# Mutating a nanobody against ribosomal protein bL25

The target was the L25 domain-containing protein bL25 from Actinomycetota, a component of the large ribosomal subunit.

Target sequence: MALFKLVAQERSEFGKGAARRARREGLVPAVVYGQGGVASHVAVDAHELQLALRDAKGIIEISVAGKTLSCAAKDVQRDYIRNSVKHVDLVVLTPAEVSARSAS

Starting nanobody: QVQLQESGGGLVQAGGSLRLSCAASGSIDDIILGTWYRQAPGKQREWVATMFRDGDLRYASSVEGRFTLSRDNAKNTVYLQMNSLKPEDTAVYYCNLFDVDDMYWGQGTQVTVSS

The two are predicted to dock like this:
Amino acid sequence: MALFKLVAQERSEFGKGAARRARREGLVPAVVYGQGGVASHVAVDAHELQLALRDAKGIIEISVAGKTLSCAAKDVQRDYIRNSVKHVDLVVLTPAEVSARSAS
Amino acid sequence: QVQLQESGGGLVQAGGSLRLSCAASGSIDDIILGTWYRQAPGKQREWVATMFRDGDLRYASSVEGRFTLSRDNAKNTVYLQMNSLKPEDTAVYYCNLFDVDDMYWGQGTQVTVSS
Repeated sequence: MALFKLVAQERSEFGKGAARRARREGLVPAVVYGQGGVASHVAVDAHELQLALRDAKGIIEISVAGKTLSCAAKDVQRDYIRNSVKHVDLVVLTPAEVSARSAS
Repeated sequence: QVQLQESGGGLVQAGGSLRLSCAASGSIDDIILGTWYRQAPGKQREWVATMFRDGDLRYASSVEGRFTLSRDNAKNTVYLQMNSLKPEDTAVYYCNLFDVDDMYWGQGTQVTVSS
């Protein structure tokens, strides 16, 4: 079981222009969906994300605004023309889910 | 520009049912996250339910078993079926839809459950 540490930036701007600008800067827009239904909209490094996505069962540790969240990739939107990740859904794991993935 | 319109709210007796609709006024290519929130007077906004693009559905514990999400992609509409309503469900219900680039909010629809 691999652990991938990613630093994320909170997104304050939305829309096609803002998203395209983030991708040009080497970032991928992402949503981090918490256990209480709280969605956080962030951007993560495209290269680090690609490495993390190689392991379907890996834990992705997101650091944003001084918080650390253990996540798994739920769904990946890809741009097949650019051969890149366009967006990713990340789901915060419960402690039980983290333990289960670590024990594998 | 996409605008969301919630509808289907109203007054209902406890134990009754309502179906809320959240319809986009423009084209949304892919909805990746559809969420309902509610806010009762004097309380903080509370998460109700979330629909993911892959079909996964999640519900707050207070509504699980009573509320059901669904969607009609042809109509760009997300539905919240609310059964076995309780007075505690009284709130303004807000729809939030997110595609890969944009986030959209509705204006809210009032649900009032009388005892």

The site spanned target strands (including Val31, Tyr33, His41, Lys74, Asp75, Gln77 and His87), helical residues (Lys16, Ala19, Arg23) and loops (Arg11, Phe14, Gly15, Gly36). Numbering is sequential along each chain, with no antibody scheme applied.

All structures and outcomes here were computed, and none was measured at the bench. Each variant was built on and compared with the baseline, the best design up to that point.

## 1. L33M+R53Y+V100Q

This variant altered a residue in each binding loop: Leu33 in CDR1, Arg53 in CDR2 and Val100 in CDR3. The starting nanobody had no reliable placement on the target, so their contacts were unknown. Computed binding went down. The variant could not be placed either, leaving no structural explanation.

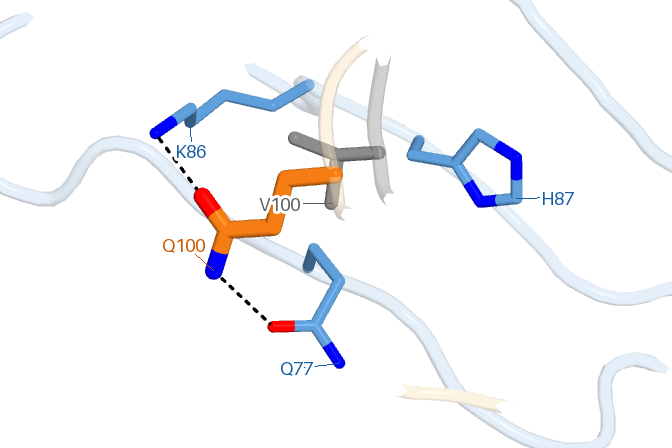
V100Q near target Gln77, Lys86 and His87, with the old side chain gray, the new one orange and target residues blue. In every panel, a dashed line is a polar contact in that particular model; a bond that most other predictions lack is treated as absent in the text.

## 2. R53K+F98D+D101E

Still without known contacts, the binder kept its charges at CDR2 position 53 and CDR3 position 101 but traded the Phe98 ring for an acid. The calculation disfavored the combination. The pose remained uncertain, and no single mutation could be blamed.

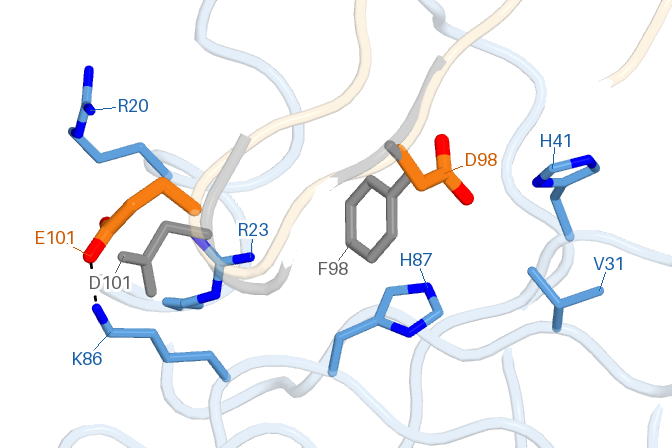
D101E and F98D near target Arg20, Arg23, His41 and His87, with the old binder laid onto the new pose.

## 3. T50Y+R53L+D102P

CDR2 gained a ring and lost a positive charge, while CDR3 received a rigid proline. None of the old residues had an assignable partner. Predicted affinity was lower. With no trustworthy pose to explain this, the starting sequence stayed the baseline.

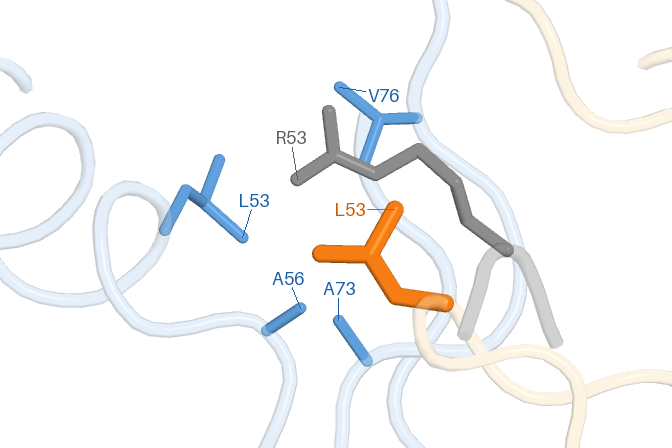
R53L near target Leu53, Ala56, Ala73 and Val76, with the old binder laid onto the new pose.

## 4. G34A+F98H+M103Q

Here CDR1 Gly34 gained a methyl group, and hydrophobic Phe98 and Met103 in CDR3, their contacts also unknown, became polar. Computed binding went up, and all three mutations entered the baseline.

A credible pose now emerged. Binder His98 lay against target Val31 and His41, hydrogen-bonding to the latter. Gln103 grazed target Phe14 and His41, while Ala34 made no consistent contact. Polar groups may suit the surroundings of His41, but this variant alone could not apportion credit.

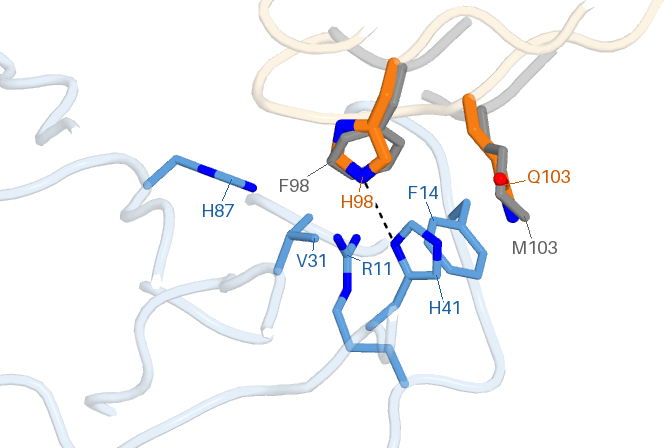
F98H and M103Q near target Phe14, Val31 and His41.

## 5. H98F

Binder His98, which touched target Val31 and hydrogen-bonded to His41, was returned to phenylalanine. Predicted affinity was much lower, and the pose became unreliable. This reversion showed that the preceding gain depended on position 98. Phenylalanine has a ring but no polar atoms, so hydrogen bonding was probably the missing ingredient.

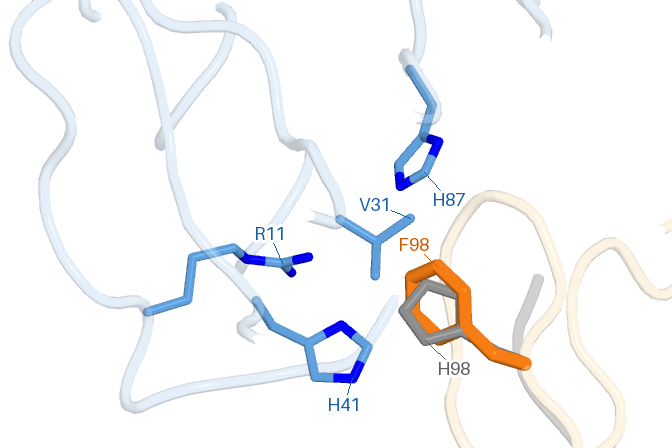
H98F near target Val31, His41 and His87.

## 6. R58S

Arg58 in CDR2 rested against target Tyr33 but also lay near the like charge of Lys74. With serine in its place, computed binding went down. Ser58 had no lasting contact, suggesting that the long side chain's packing against the ring outweighed any repulsion.

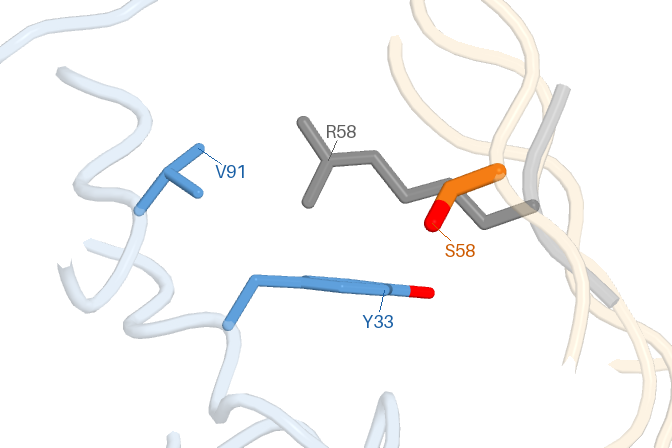
R58S near target Tyr33 and Val91.

## 7. D99E

Asp99 in CDR3, which only brushed target His87, was lengthened by a methylene group. The calculation strongly disfavored this variant and no longer settled on a pose. So faint a contact does not explain the loss; the aspartate may have helped shape the loop.

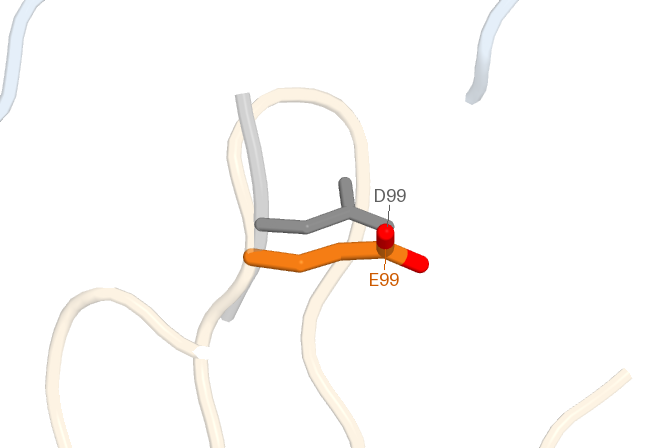
D99E, with no target residue close enough to be drawn.

## 8. D56Y

CDR2 Asp56 lay against target Lys74 and formed a salt bridge with it. Tyrosine here sent computed binding sharply down, and the binder lost its defined placement. A bulky, neutral ring presumably could not replace a compact negative charge beside the lysine.

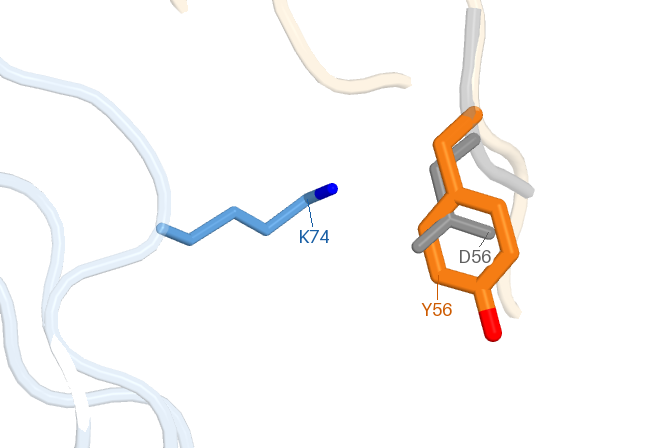
D56Y near target Lys74.

## 9. T50S+H98F+Q103L

Binder Thr50 touched and hydrogen-bonded to target Tyr33, His98 bonded to His41, and Gln103 skimmed Phe14 and His41. Replacing all three made predicted affinity far lower, with no dependable pose. H98F had done as much alone, so little could be learned about the other mutations.

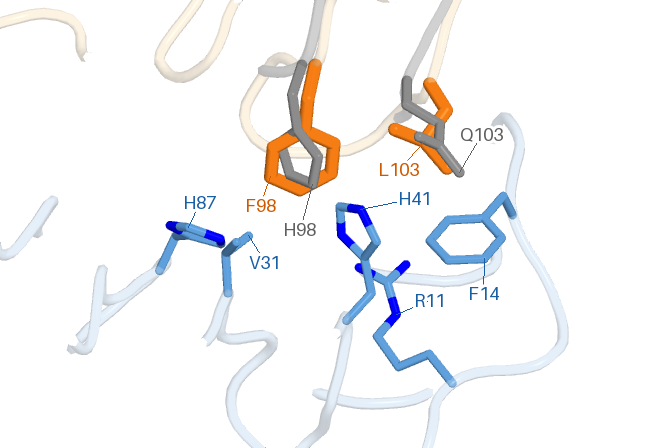
H98F and Q103L near target Phe14, Val31, His41 and His87.

## 10. D101F

Asp101 in CDR3 made backbone hydrogen bonds involving target Arg11 and Gly15, nestled against Lys16 and Ala19, and formed a salt bridge with Arg23. Phenylalanine was heavily disfavored by the calculation, and the pose was lost. This basic patch probably needs a negative charge, and the ring may also have crowded the close backbone approach.

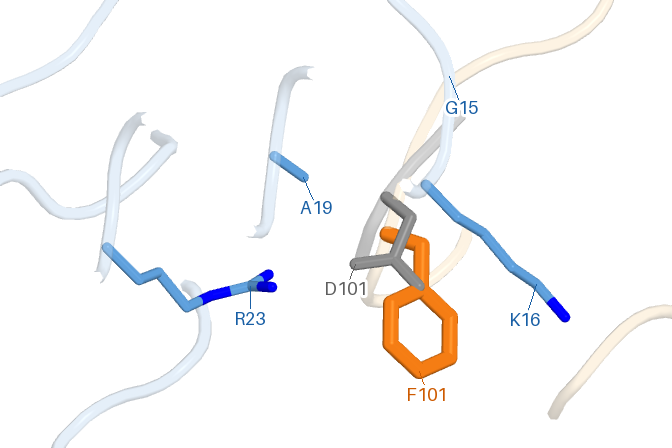
D101F near target Gly15, Lys16, Ala19 and Arg23.

## 11. R53K+D56P+V100H

Binder Arg53 and Asp56 formed salt bridges with target Asp75 and Lys74, respectively. Val100 sat against Gln77 and His87, with a backbone hydrogen bond to Arg23. Computed binding fell steeply when all three changed, and no clear pose survived. Losing the Asp56 charge was a plausible contributor, but the effects could not be separated.

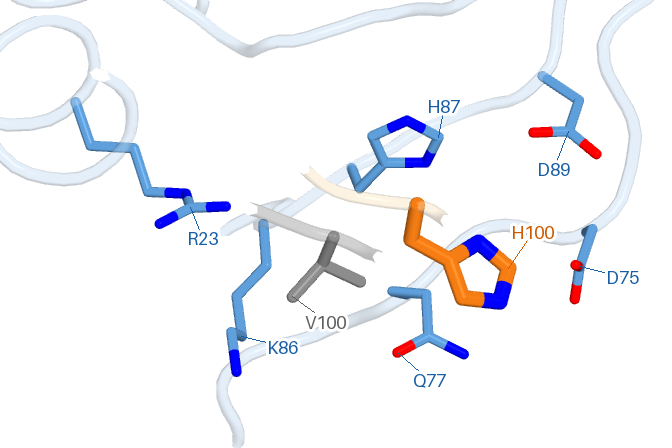
V100H near target Arg23, Gln77, Lys86 and His87.

## 12. T50L

Leucine replaced CDR2 Thr50, which both touched and hydrogen-bonded to target Tyr33. Predicted affinity was lower. Leu50 made only glancing contact with the tyrosine, and binder Leu33 lost its packing against target Val31. A larger side chain with no hydroxyl apparently fitted less well.

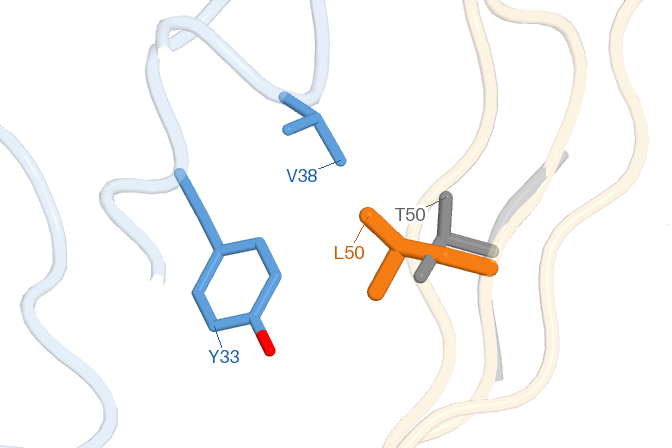
T50L near target Tyr33 and Val38.

## 13. F52M

Phe52 in CDR2 leaned on target Tyr33 and Lys74. Exchanging it for methionine drove computed binding far down and left the placement unresolved. A flexible chain probably could not supply the broad, rigid face that a ring offers to tyrosine and lysine.

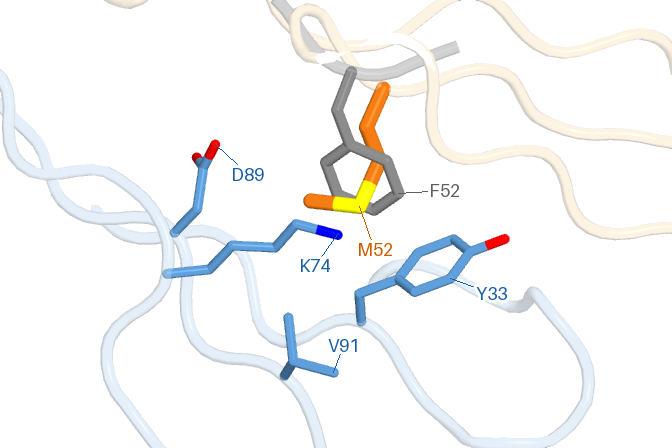
F52M near target Tyr33 and Lys74.

## 14. F52I

The same ring, lying against target Tyr33 and Lys74, was next exchanged for branched isoleucine. The calculation strongly disfavored it, again without a reliable pose. Hydrophobicity alone seemed insufficient here, and shape likely mattered too.

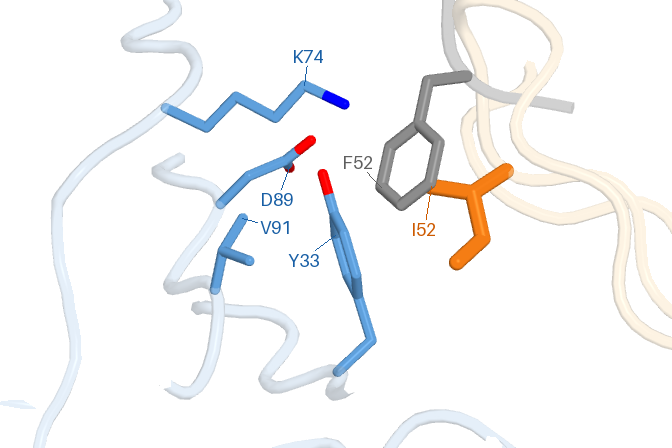
F52I near target Tyr33 and Lys74.

## 15. D102G

Asp102 in CDR3 lay against target Phe14 and Gly15 without forming a salt bridge. Glycine removed its side chain altogether. Predicted affinity was higher, and this variant became the baseline.

Gly102 only lightly touched target Arg11, Phe14 and Gly15, but other contacts shifted. Binder Asp101 now packed against Gly15, His98 hydrogen-bonded to target His87, and framework Tyr37 bonded to the backbone of target Gly37. Binder Trp47 lost contact with target Tyr33. Shedding an unpaired charge and freeing the backbone may have let the loop settle better.

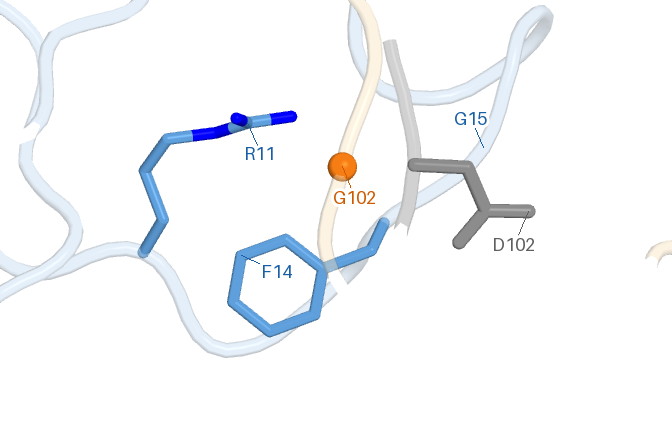
D102G near target Arg11, Phe14 and Gly15.

## 16. D54Y

Like Asp56, CDR2 Asp54 formed a salt bridge with target Lys74. With tyrosine at 54, computed binding dropped sharply and the pose became uncertain. The parallel with D56Y suggested that the lysine is best met by both acids together.

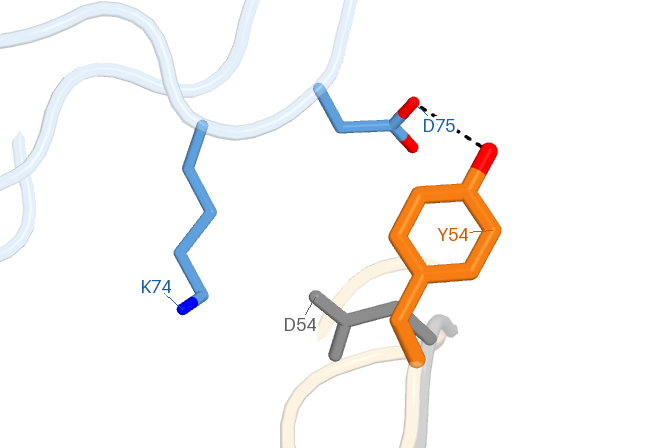
D54Y near target Lys74 and Asp75.

## 17. F52L

Binder Phe52, still against target Tyr33 and Lys74, now became leucine. The calculation disfavored the change. Leu52 kept both partners, but binder Thr50 moved from target Tyr33 to Gly37, Tyr37 lost its hydrogen bond to Gly37, and Trp47 picked up target Val38.

Leucine may mimic the ring's shape better than methionine or isoleucine, although those were tested on an earlier baseline. None matched phenylalanine.

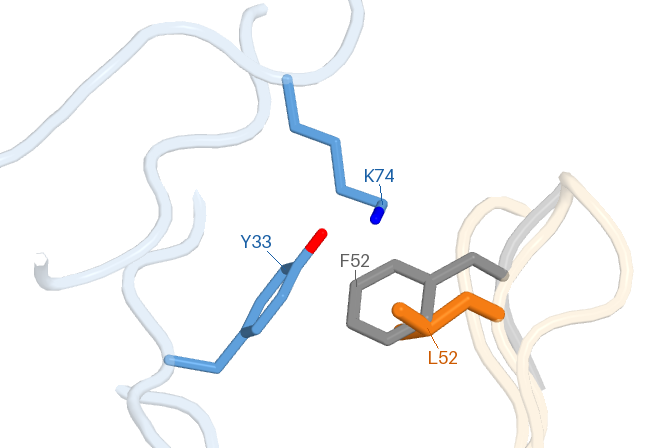
F52L near target Tyr33 and Lys74.

## 18. S27R

Ser27 in CDR1, which touched target Lys16, was replaced with a long, positive arginine. Computed binding went down. Arg27 found no stable partner, binder Asp101 lost a salt bridge to Lys16, and His98 no longer packed against target His87. Repulsion from the lysine plausibly disturbed the neighboring contacts.

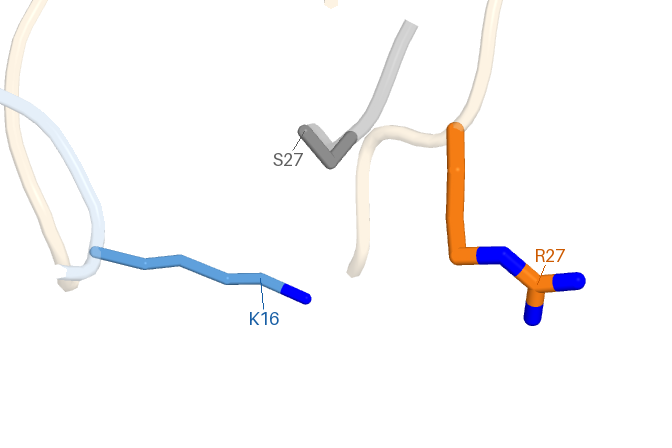
S27R near target Lys16.

## 19. H98D

In this baseline, binder His98 touched target Val31, His41 and His87 and hydrogen-bonded to His87. Aspartate made predicted affinity higher and was carried forward.

Asp98 gave up that packing and hydrogen-bonded to His41. Since histidine outdid phenylalanine and aspartate outdid histidine, a well-placed polar group probably mattered more than bulk. Asp98 had also appeared in disfavored variant 2, but with other mutations and on the starting sequence.

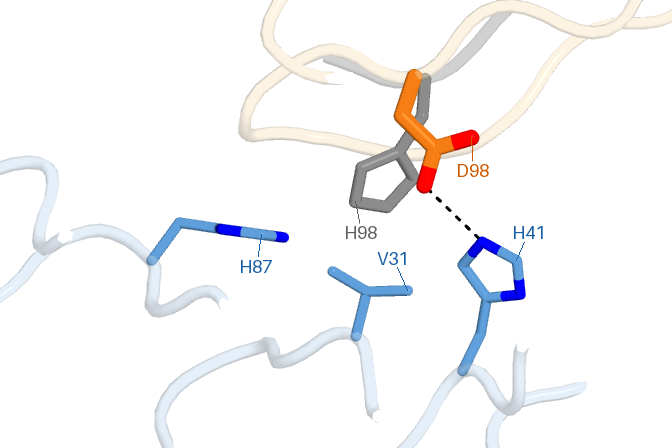
H98D near target Val31, His41 and His87.

## What the predictions favor

The best design was variant 19, carrying G34A+F98D+D102G+M103Q. Its predicted affinity was far higher than that of the start, although the modelled interface was only moderately confident.

Final nanobody: QVQLQESGGGLVQAGGSLRLSCAASGSIDDIILATWYRQAPGKQREWVATMFRDGDLRYASSVEGRFTLSRDNAKNTVYLQMNSLKPEDTAVYYCNLDDVDGQYWGQGTQVTVSS

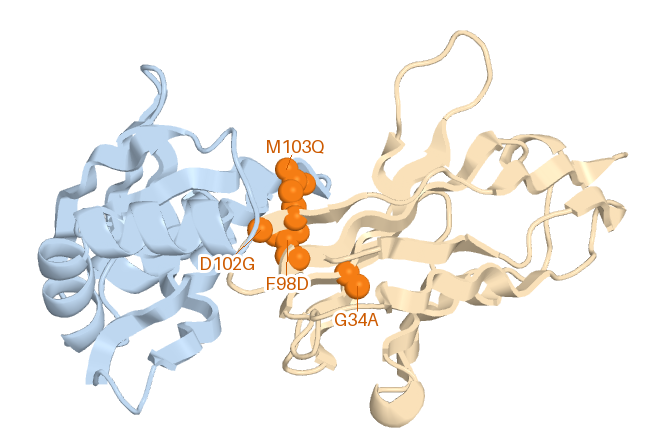
The final complex, with the target pale blue, the binder pale orange and side chains that differ from the start as orange spheres.

In CDR2, the predictions favor aspartates at 54 and 56 flanking target Lys74, an aromatic ring at 52 against Tyr33 and Lys74, and both a small hydroxyl-bearing Thr50 and a long Arg58 beside Tyr33. Binder Arg53 paired with target Asp75, though it was never mutated alone.

In CDR3, they favor a small hydrogen-bonding aspartate at 98 facing target His41, aspartate at 99, an acid at 101 for Lys16 and Arg23, and glycine at 102. Other contacts were modelled but not individually tested: binder Gln103 hydrogen-bonded to His41, Ile32 and Val100 packed against Gln77 and His87, and framework Tyr37 and Trp47 met the target around Gly37.

The calculations argue against aromatic rings in place of the salt-bridging aspartates, phenylalanine at 98, aliphatic substitutes at 50 or 52, a longer acid at 99, and added positive charge near target Lys16.